The target was an ABC transporter related protein from Negativicutes.

Target sequence: MKWSPMSSNGKGREALLQLDDVGLVYQGSHGPQRVLQHISLSLDEGQHLTVVGPSGCGKSSLLRLIAGLQAPTEGQICFAGQKMTGPRPDLAIVFQDYGLFPWKTVEENIRLPGQLHHHSLNKDQLEKLLQSLDLTAVRKHYPGELSGGQKQRTALGRAMAMQPKLLLMDEPFSALDLAMRHQCYDLFRKYIGTSSMATIIVTHSPEEAAALGDKTVVFAKTGGVIEDVRKNE

Starting minibinder sequence: MSEAIRYLLSLFLYAYGYDDDFVDEIYEILEKVNDDNFDKVLDKLKKKFKEDKDDDDDIEEILDLLKELILFILYKKKKKKK

Modelled complex:
């Protein structure tokens, strides 16, 4: 219900994120390749969306468009009431490779974006974040000393430290073994699922989508189109 | 270089008003760094940032981060030879 594409009509309320007939065409060596077409969707504050579909269906490209890393070829993307024209500090993305700075500790990685944008957590906020992500014991460790789950939680902590309105995650659990994945699901539900932050998680796993989202968008096998939208519960 | 590190650097560069072409140039410069051109690369980066914005403390923070990244890239290249 809250995520309905018909929720905002411009009469005083707007969705946090709005995609209006978005398309994307890459110019490849074999001519133009349409990756996405006719993508319309909206997301309200505090909503948690999951996106599923076959490998290569356009899911990661969708996240990059929403993050402002690439302009759509067609249509328009609005975030927090403004046209998306580039990366924004109130929108964060966690990539599948996590991308921790190897020469910086867990704590240093988490603090860095806030330091560079002059929006740093205070000492108490940082302590609570580290505790919530089960990172207190390794706060002075470097990424090479971490388990896969600890790396994932560090990348998540870095994104959360910016206090974004929207958090995007591109297959955040795919590199983890099964036991570690379940631990991360529990931490995600406990910390992110109860916050005012909206989230979009791209995953190939229907089970993850059901566990971690309020609603699931299903991409078709081909064509870069949304095939279905399912309410989870 | 990982996509997440590229994104974070891009986020900071866009916040200071740099465009896609500038961001792409920075990444091309970083890809070409080696032990022989380290000083030239640092000078080139410093010049590019100062052409657009002079005497900005935030620009110096970005330059310090890029220097650390360059040193790490060079460290990894040496480690692979062992």
């Amino acid at each position: 219900m809250k995520w309905s594409p018909m929720s905002s009509n411009g009469k005083g309320r707007e969705a946090l994120l709005q995609l209006d007939d978005v398309g994307l065409v890459y110019q490849g060596s074999h001519g133009p390749q349409r990756v996405l077409q006719h993508i319309s969707l909206s997301l309200d504050e505090g909503q948690h969306l999951t996106v599923v579909g076959p490998s290569g269906c356009g899911k990661s490209s969708l996240l990059r468009l929403i993050a402002g890393l690439q302009a759509p070829t067609e249509g328009q993307i609005c975030f927090a009431g403004q046209k998306m024209t580039g990366p924004r500090p109130d929108l964060a993305i966690v990539f599948q490779d996590y991308g921790l700075f190897p020469w910086k500790t867990v704590e240093e990685n988490i603090r860095l974006p806030g330091q560079l944008h002059h929006h740093s957590l205070n000492k108490d906020q940082l302590e609570k974040l580290l505790q919530s992500l089960d990172l207190t014991a390794v706060r002075k460790h470097y990424p090479g000393e971490l388990s896969g789950g600890q790396k994932q939680r560090t990348a998540l902590g870095r994104a959360m430290a910016m206090q974004p309105k929207l958090l995007l995650m591109d297959e955040p659990f795919s590199a983890l073994d099964l036991a570690m994945r379940h631990q991360c699901y529990d931490l995600f539900r406990k910390y992110i699922g109860t916050s005012s932050m909206a989230t979009i998680i791209v995953t190939h796993s229907p089970e993850e989508a059901a566990a971690l989202g309020d609603k699931t968008v299903v991409f078709a096998k081909t064509g870069g189109v949304i095939e279905d939208v399912r309410k989870n519960e | 270089m990982s996509e997440a590190i590229r994104y974070l650097l891009s986020l900071f560069l866009y916040a200071y008003g740099y465009d896609d072409d500038f961001v792409d140039e920075i990444y091309e410069i970083l890809e070409k760094v080696n032990d022989d051109n380290f000083d030239k690369v640092l000078d080139k980066l410093k010049k590019k940032f100062k052409e657009d914005k002079d005497d900005d403390d935030d620009i110096e923070e970005i330059l310090d981060l890029l220097k650390e990244l360059i040193l790490f890239i060079l460290y990894k290249k040496k480690k692979k030879k062992k």

All structures and effects on binding were computed, not measured, and reflect how a structure prediction model judged each interface.

The first mutant carried A4T, in helix 1 of the binder, where Ala4 rested against the target's Phe95. Predicted affinity was higher than for the starting design, and the mutant became the parent. Thr4 hydrogen bonded to target Asp97 through both its backbone and its side chain, and lay against target Gly99. Elsewhere, binder Tyr14 reached target Gly86 and binder Glu61 gained a hydrogen bond to target His118, while binder Glu68 lost its packing against target Trp103. Threonine probably suited this spot because it offered a hydroxyl to the nearby carboxylate while adding little bulk.

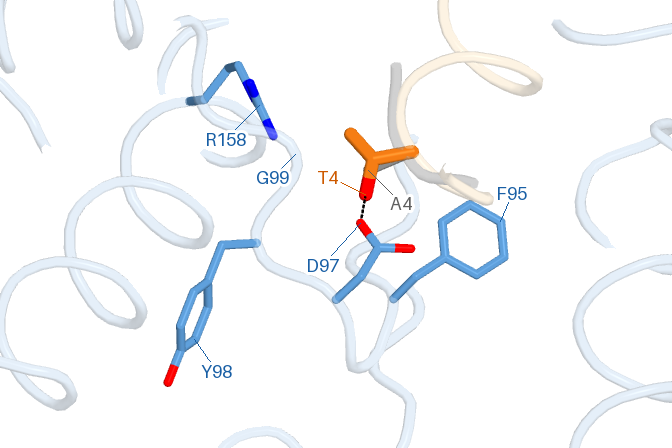
A4T beside target Phe95, Asp97 and Gly99, with the old side chain in gray, the new one in orange and target residues in blue. Dashes in these pictures mark polar contacts in a single prediction; a bond that most other predictions lack is treated as absent in the text.

L65F changed a helix 4 leucine that touched target Leu116 in the parent. The mutation was expected to enhance affinity and was carried forward with A4T. Phe65 touched the same target leucine, so the contacts alone did not explain the gain. The broader aromatic side chain may have covered that hydrophobic surface more fully.

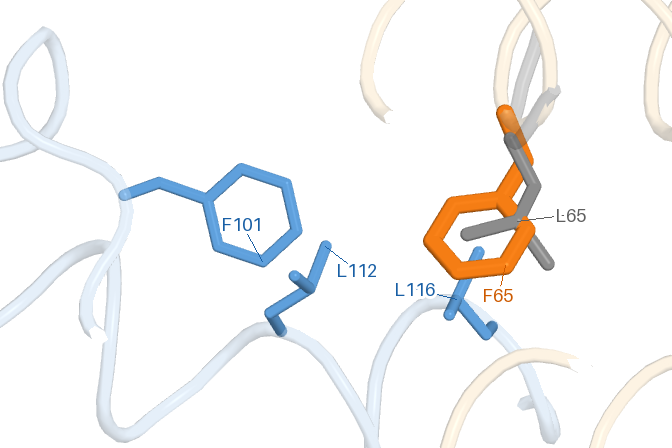
L65F with target Phe101, Leu112 and Leu116.

In helix 1, binder Phe12 also leaned on target Leu116, and F12V replaced its ring with a short, branched side chain. Predicted affinity was lower, so the parent was retained. Val12 still reached Leu116. The backbone of binder Leu11 gained a hydrogen bond to target His117, but Leu11 lost contact with target Pro89, and the salt bridge from binder Glu68 to target Lys104 disappeared. Valine offers less surface and favors helices less than phenylalanine does, and either property could have altered how the binder sat.

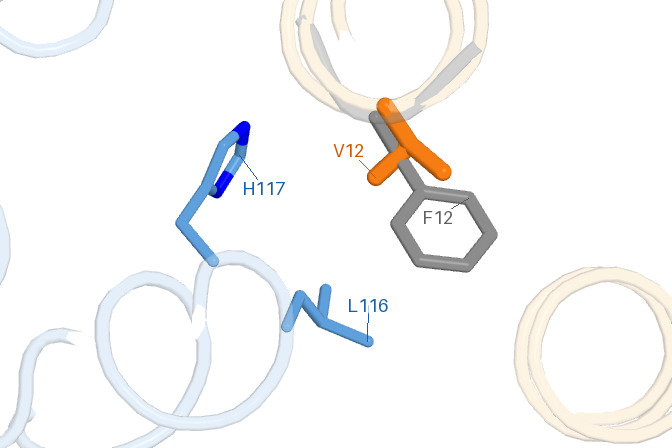
F12V with target Leu116 and His117.

L8F enlarged a helix 1 residue that only grazed target Phe101, Pro113 and Arg158. This mutant had lower predicted affinity than the parent and was set aside. Phe8 made fuller contact with Pro113 and Arg158, but the backbone hydrogen bond from binder Thr4 to target Asp97 was lost. The ring may have made room for itself by nudging the start of the helix away from its polar partner.

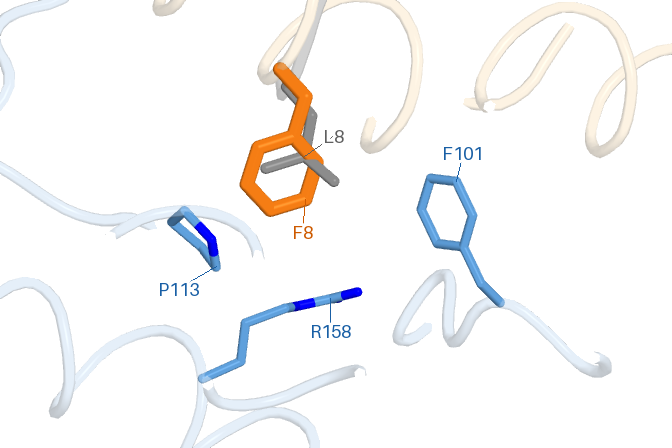
L8F among target Phe101, Pro113 and Arg158.

Binder Ser10, in helix 1, made only glancing contact with target Leu69 and Pro87, and S10M gave it a longer, nonpolar side chain. The change was expected to reduce affinity and was not kept. Met10 settled against both target residues, yet binder Thr4 again lost its backbone hydrogen bond to target Asp97. As with L8F, the extra packing apparently did not repay a disturbance elsewhere along the helix.

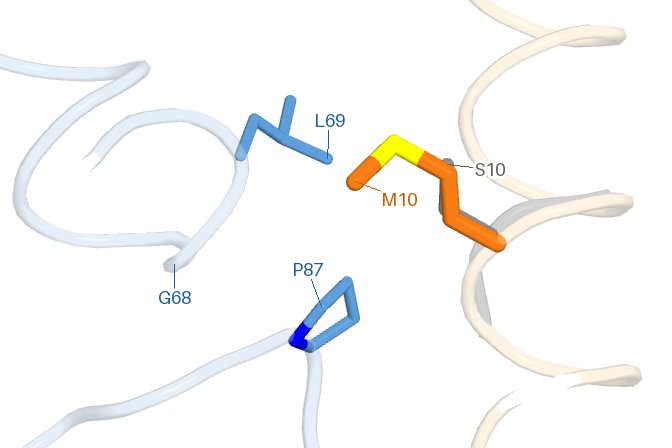
S10M with target Gly68, Leu69 and Pro87.

L11Y altered the helix 1 leucine that nestled among target Pro87, Arg88, Pro89 and His117. Predicted affinity came out lower, and Leu11 stayed. Tyr11 kept Pro89 and His117 as partners but exchanged Pro87 and Arg88 for target Pro113 and Met162. Binder Tyr75 also picked up target Trp103. The long, flat side chain probably matched the space beside the target loop less well than leucine, despite finding new neighbors.

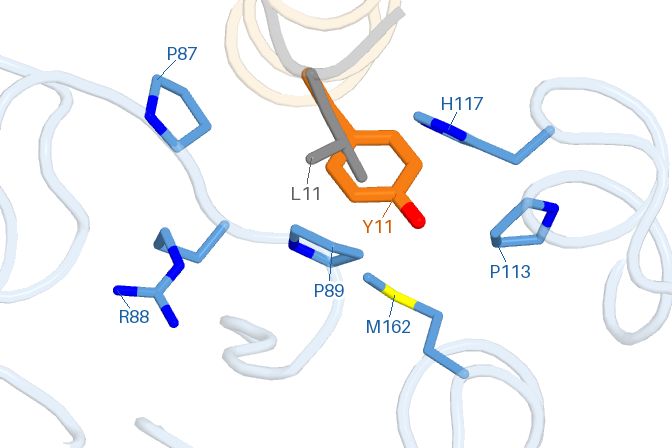
L11Y with target Pro87, Arg88, Pro89, Pro113, His117 and Met162.

I5R put a charged residue into helix 1, where Ile5 lay against the ring of target Phe101. The mutation was expected to reduce affinity, leaving the parent as it was. Arg5 contacted target Gly99 and Phe101 and hydrogen bonded to the target backbone at Gly99 and Leu100, while binder Leu8 came to rest on target Pro113. A likely cost was stripping water from a charged group next to a hydrophobic patch, which the new hydrogen bonds may not have offset.

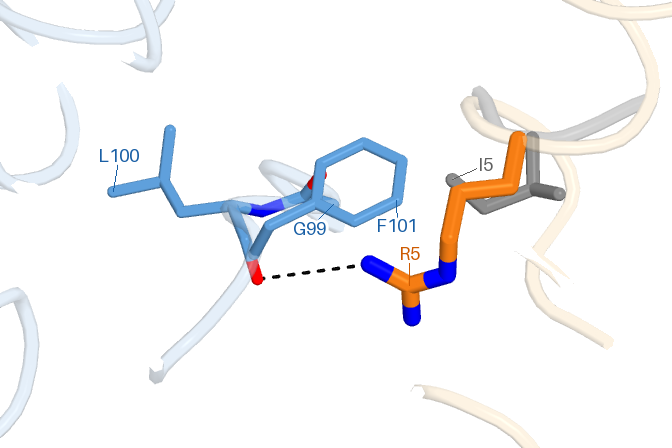
I5R beside target Gly99, Leu100 and Phe101.

Farther along helix 1, A15Y replaced an alanine that just brushed target His117. Predicted affinity was higher, and this mutant, now carrying A4T, L65F and A15Y, became the parent. Tyr15 lay against target His117 and His118, with no contacts gained or lost elsewhere. The ring seemed to cover histidine surface that alanine was too short to reach, and to do so without unsettling the rest of the helix.

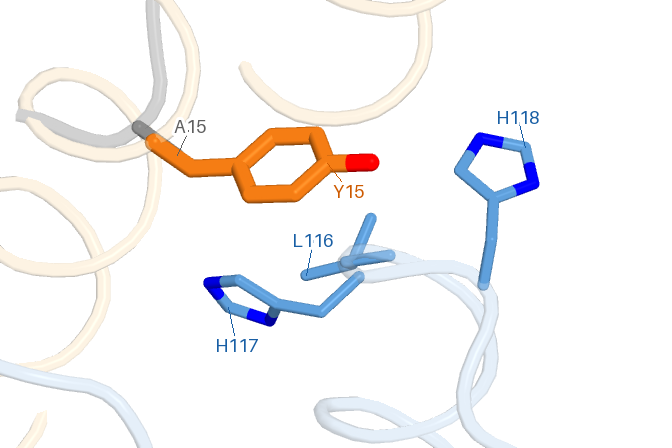
A15Y with target Leu116, His117 and His118.

L11I exchanged binder Leu11, still in contact with target Pro87, Arg88, Pro89 and His117, for its isomer. Against the new parent, predicted affinity was lower, and the mutation was dropped. Ile11 held on to Pro87 and His117 and reached target Met162, but no longer met Arg88 or Pro89. Because the two side chains are alike in size and hydrophobicity, the result pointed to shape: branching closer to the backbone probably fitted this site less well.

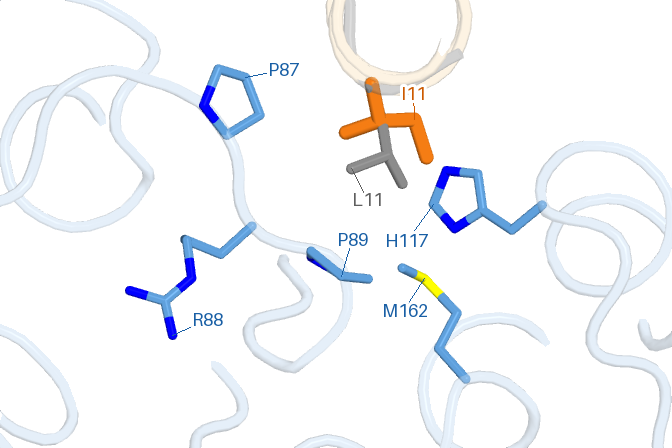
L11I with target Pro87, Arg88, Pro89, His117 and Met162.

In helix 4, L71M changed a leucine that sat against target Trp103. Predicted affinity was essentially unchanged, and the parent kept Leu71. Met71 met the same tryptophan. Either nonpolar side chain appeared able to supply the surface needed at this position.

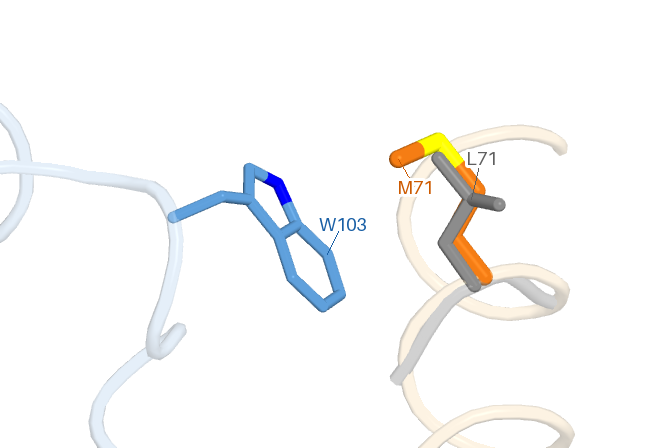
L71M next to target Trp103.

L11S put a small polar residue in place of binder Leu11 and its contacts with target Pro87, Arg88, Pro89 and His117. The mutant was about level with the parent in predicted affinity and was not adopted. Ser11 gave up the leucine's packing and instead hydrogen bonded to His117 through both backbone and side chain. Those bonds may have made up for the lost surface, with serine small enough to form them without crowding the site.

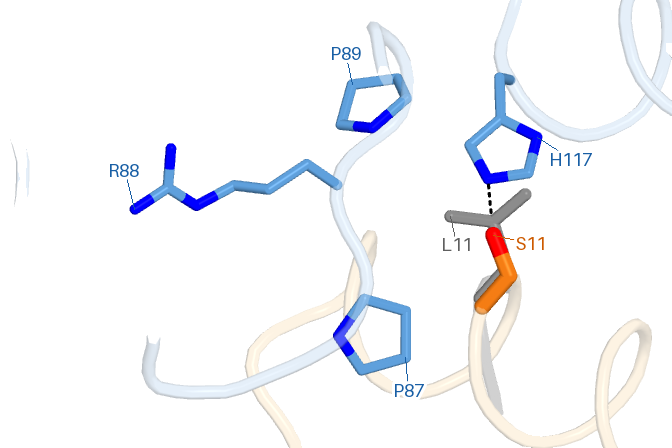
L11S with target Pro87, Arg88, Pro89 and His117.

With L11H, an imidazole ring took the place of binder Leu11 between target His117 and the loop from Pro87 to Pro89. This was expected to reduce affinity, so the parent stood. His11 touched Pro87 and His117, hydrogen bonded to the backbone of target Arg88, and bonded to His117 through its own backbone and side chain. Serine had made similar bonds to His117 without a penalty, which suggested that the cost lay in fitting and partly burying a larger polar ring.

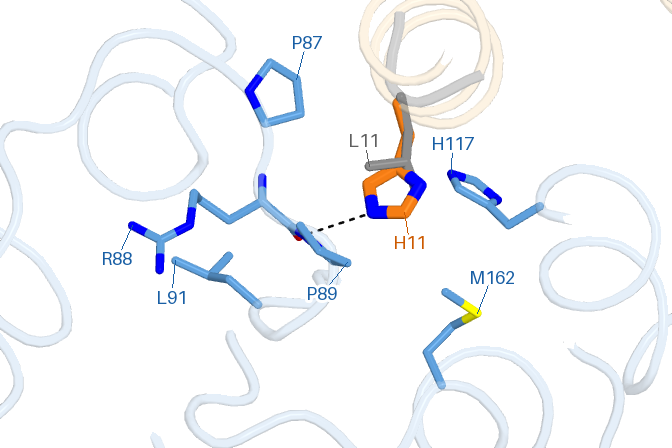
L11H with target Pro87, Arg88, Pro89, Leu91, His117 and Met162.

K77R swapped one positive side chain for another at a helix 4 position that had no consistent contact with the target. Predicted affinity stayed about the same, and the mutation was not carried forward. Arg77 found no lasting partner on the target either, so the interface presumably felt little of the exchange.

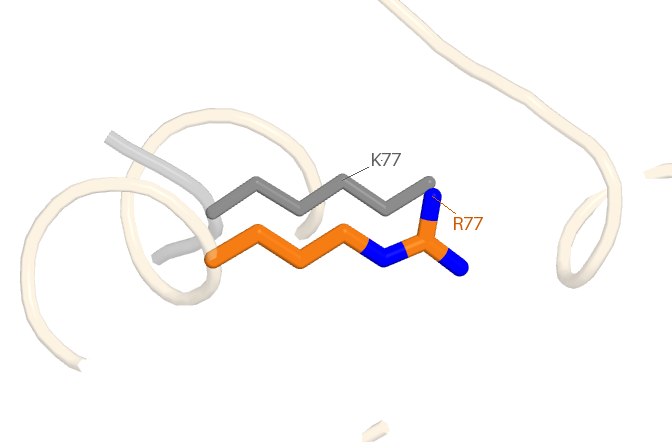
K77R, with no target residue near enough to be drawn.

E68F replaced the helix 4 glutamate that hydrogen bonded to target Trp103 and formed a salt bridge with target Lys104. Predicted affinity was far lower, and Glu68 was retained. Phe68 merely rested against Lys104, with both polar interactions gone. A phenyl ring cannot stand in for a carboxylate as a partner for the indole NH and the lysine's charge, and the size of the drop suggested that these interactions anchored helix 4.

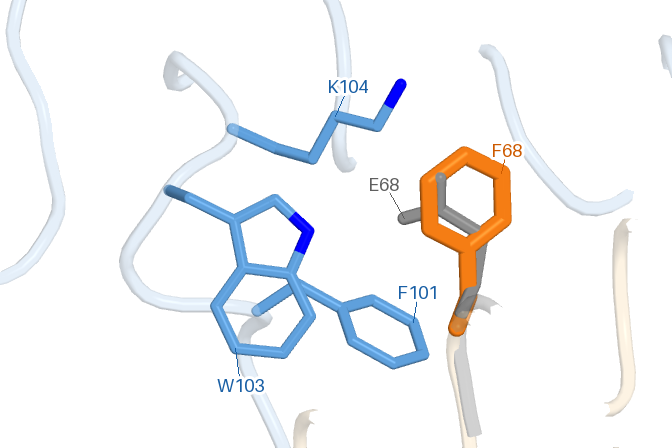
E68F with target Phe101, Trp103 and Lys104.

L11R introduced a long, charged side chain where binder Leu11 met target Pro87, Arg88, Pro89 and His117. The mutant's predicted affinity was lower than the parent's, and it was set aside. Arg11 hydrogen bonded to the target backbone at Arg88, Pro89 and Leu91, bonded to His117 as well, and lay against His117 and target Met162. As with I5R, added hydrogen bonds probably failed to pay for accommodating a bulky, charged group in a partly nonpolar site.

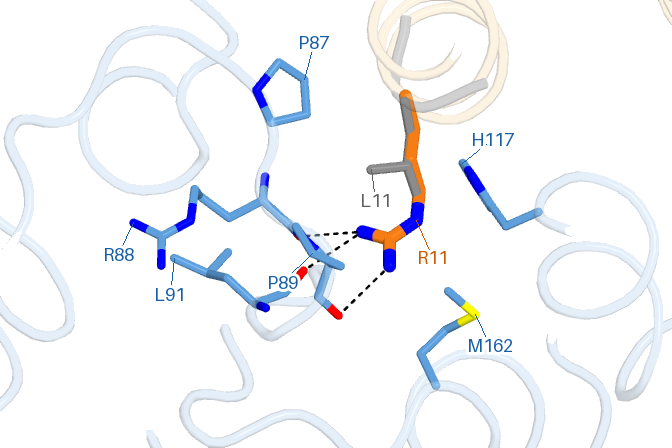
L11R with target Pro87, Arg88, Pro89, Leu91, His117 and Met162.

The best design overall combined A4T, A15Y and L65F. Its interface was modelled with confidence, and its predicted affinity was far higher than that of the starting design.

Final sequence: MSETIRYLLSLFLYYYGYDDDFVDEIYEILEKVNDDNFDKVLDKLKKKFKEDKDDDDDIEEILDFLKELILFILYKKKKKKK

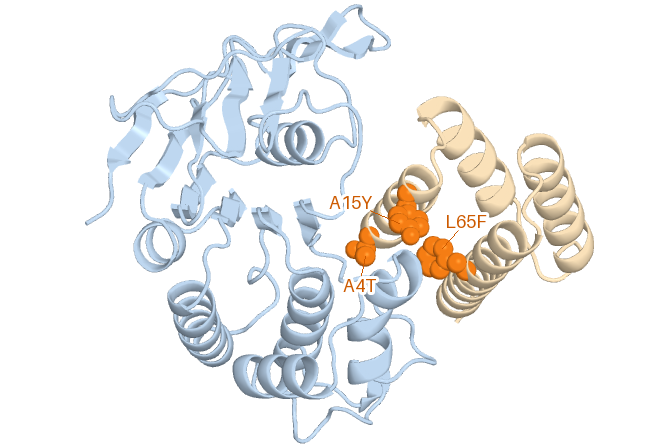
The final complex, with the target in pale blue, the binder in pale orange and the side chains that differ from the start as orange spheres.

For this target, the predictions favored a binder that engaged through helices 1 and 4. In helix 1 they preferred a small hydrogen-bonding residue at position 4 for target Asp97, a hydrophobic one at 5 for target Phe101, and aromatics at 12 and 15 for the target stretch from Leu116 to His118. Position 11 did best with leucine or serine, while tyrosine, isoleucine, histidine and arginine all fared worse. In helix 4 they favored phenylalanine at 65 for target Leu116, accepted leucine or methionine at 71, and strongly preferred glutamate to phenylalanine at 68, facing target Trp103 and Lys104.

Other modelled contacts were never tested by mutation, including binder Glu3 with target Arg64, binder Tyr7 with target Leu69, Ile93 and Phe95, and binder Phe72 with the target loop around Pro102. The predictions argued against extra bulk at binder positions 8 and 10, arginine at 5 or 11, shrinking Phe12 and, above all, giving up the polar contacts of Glu68.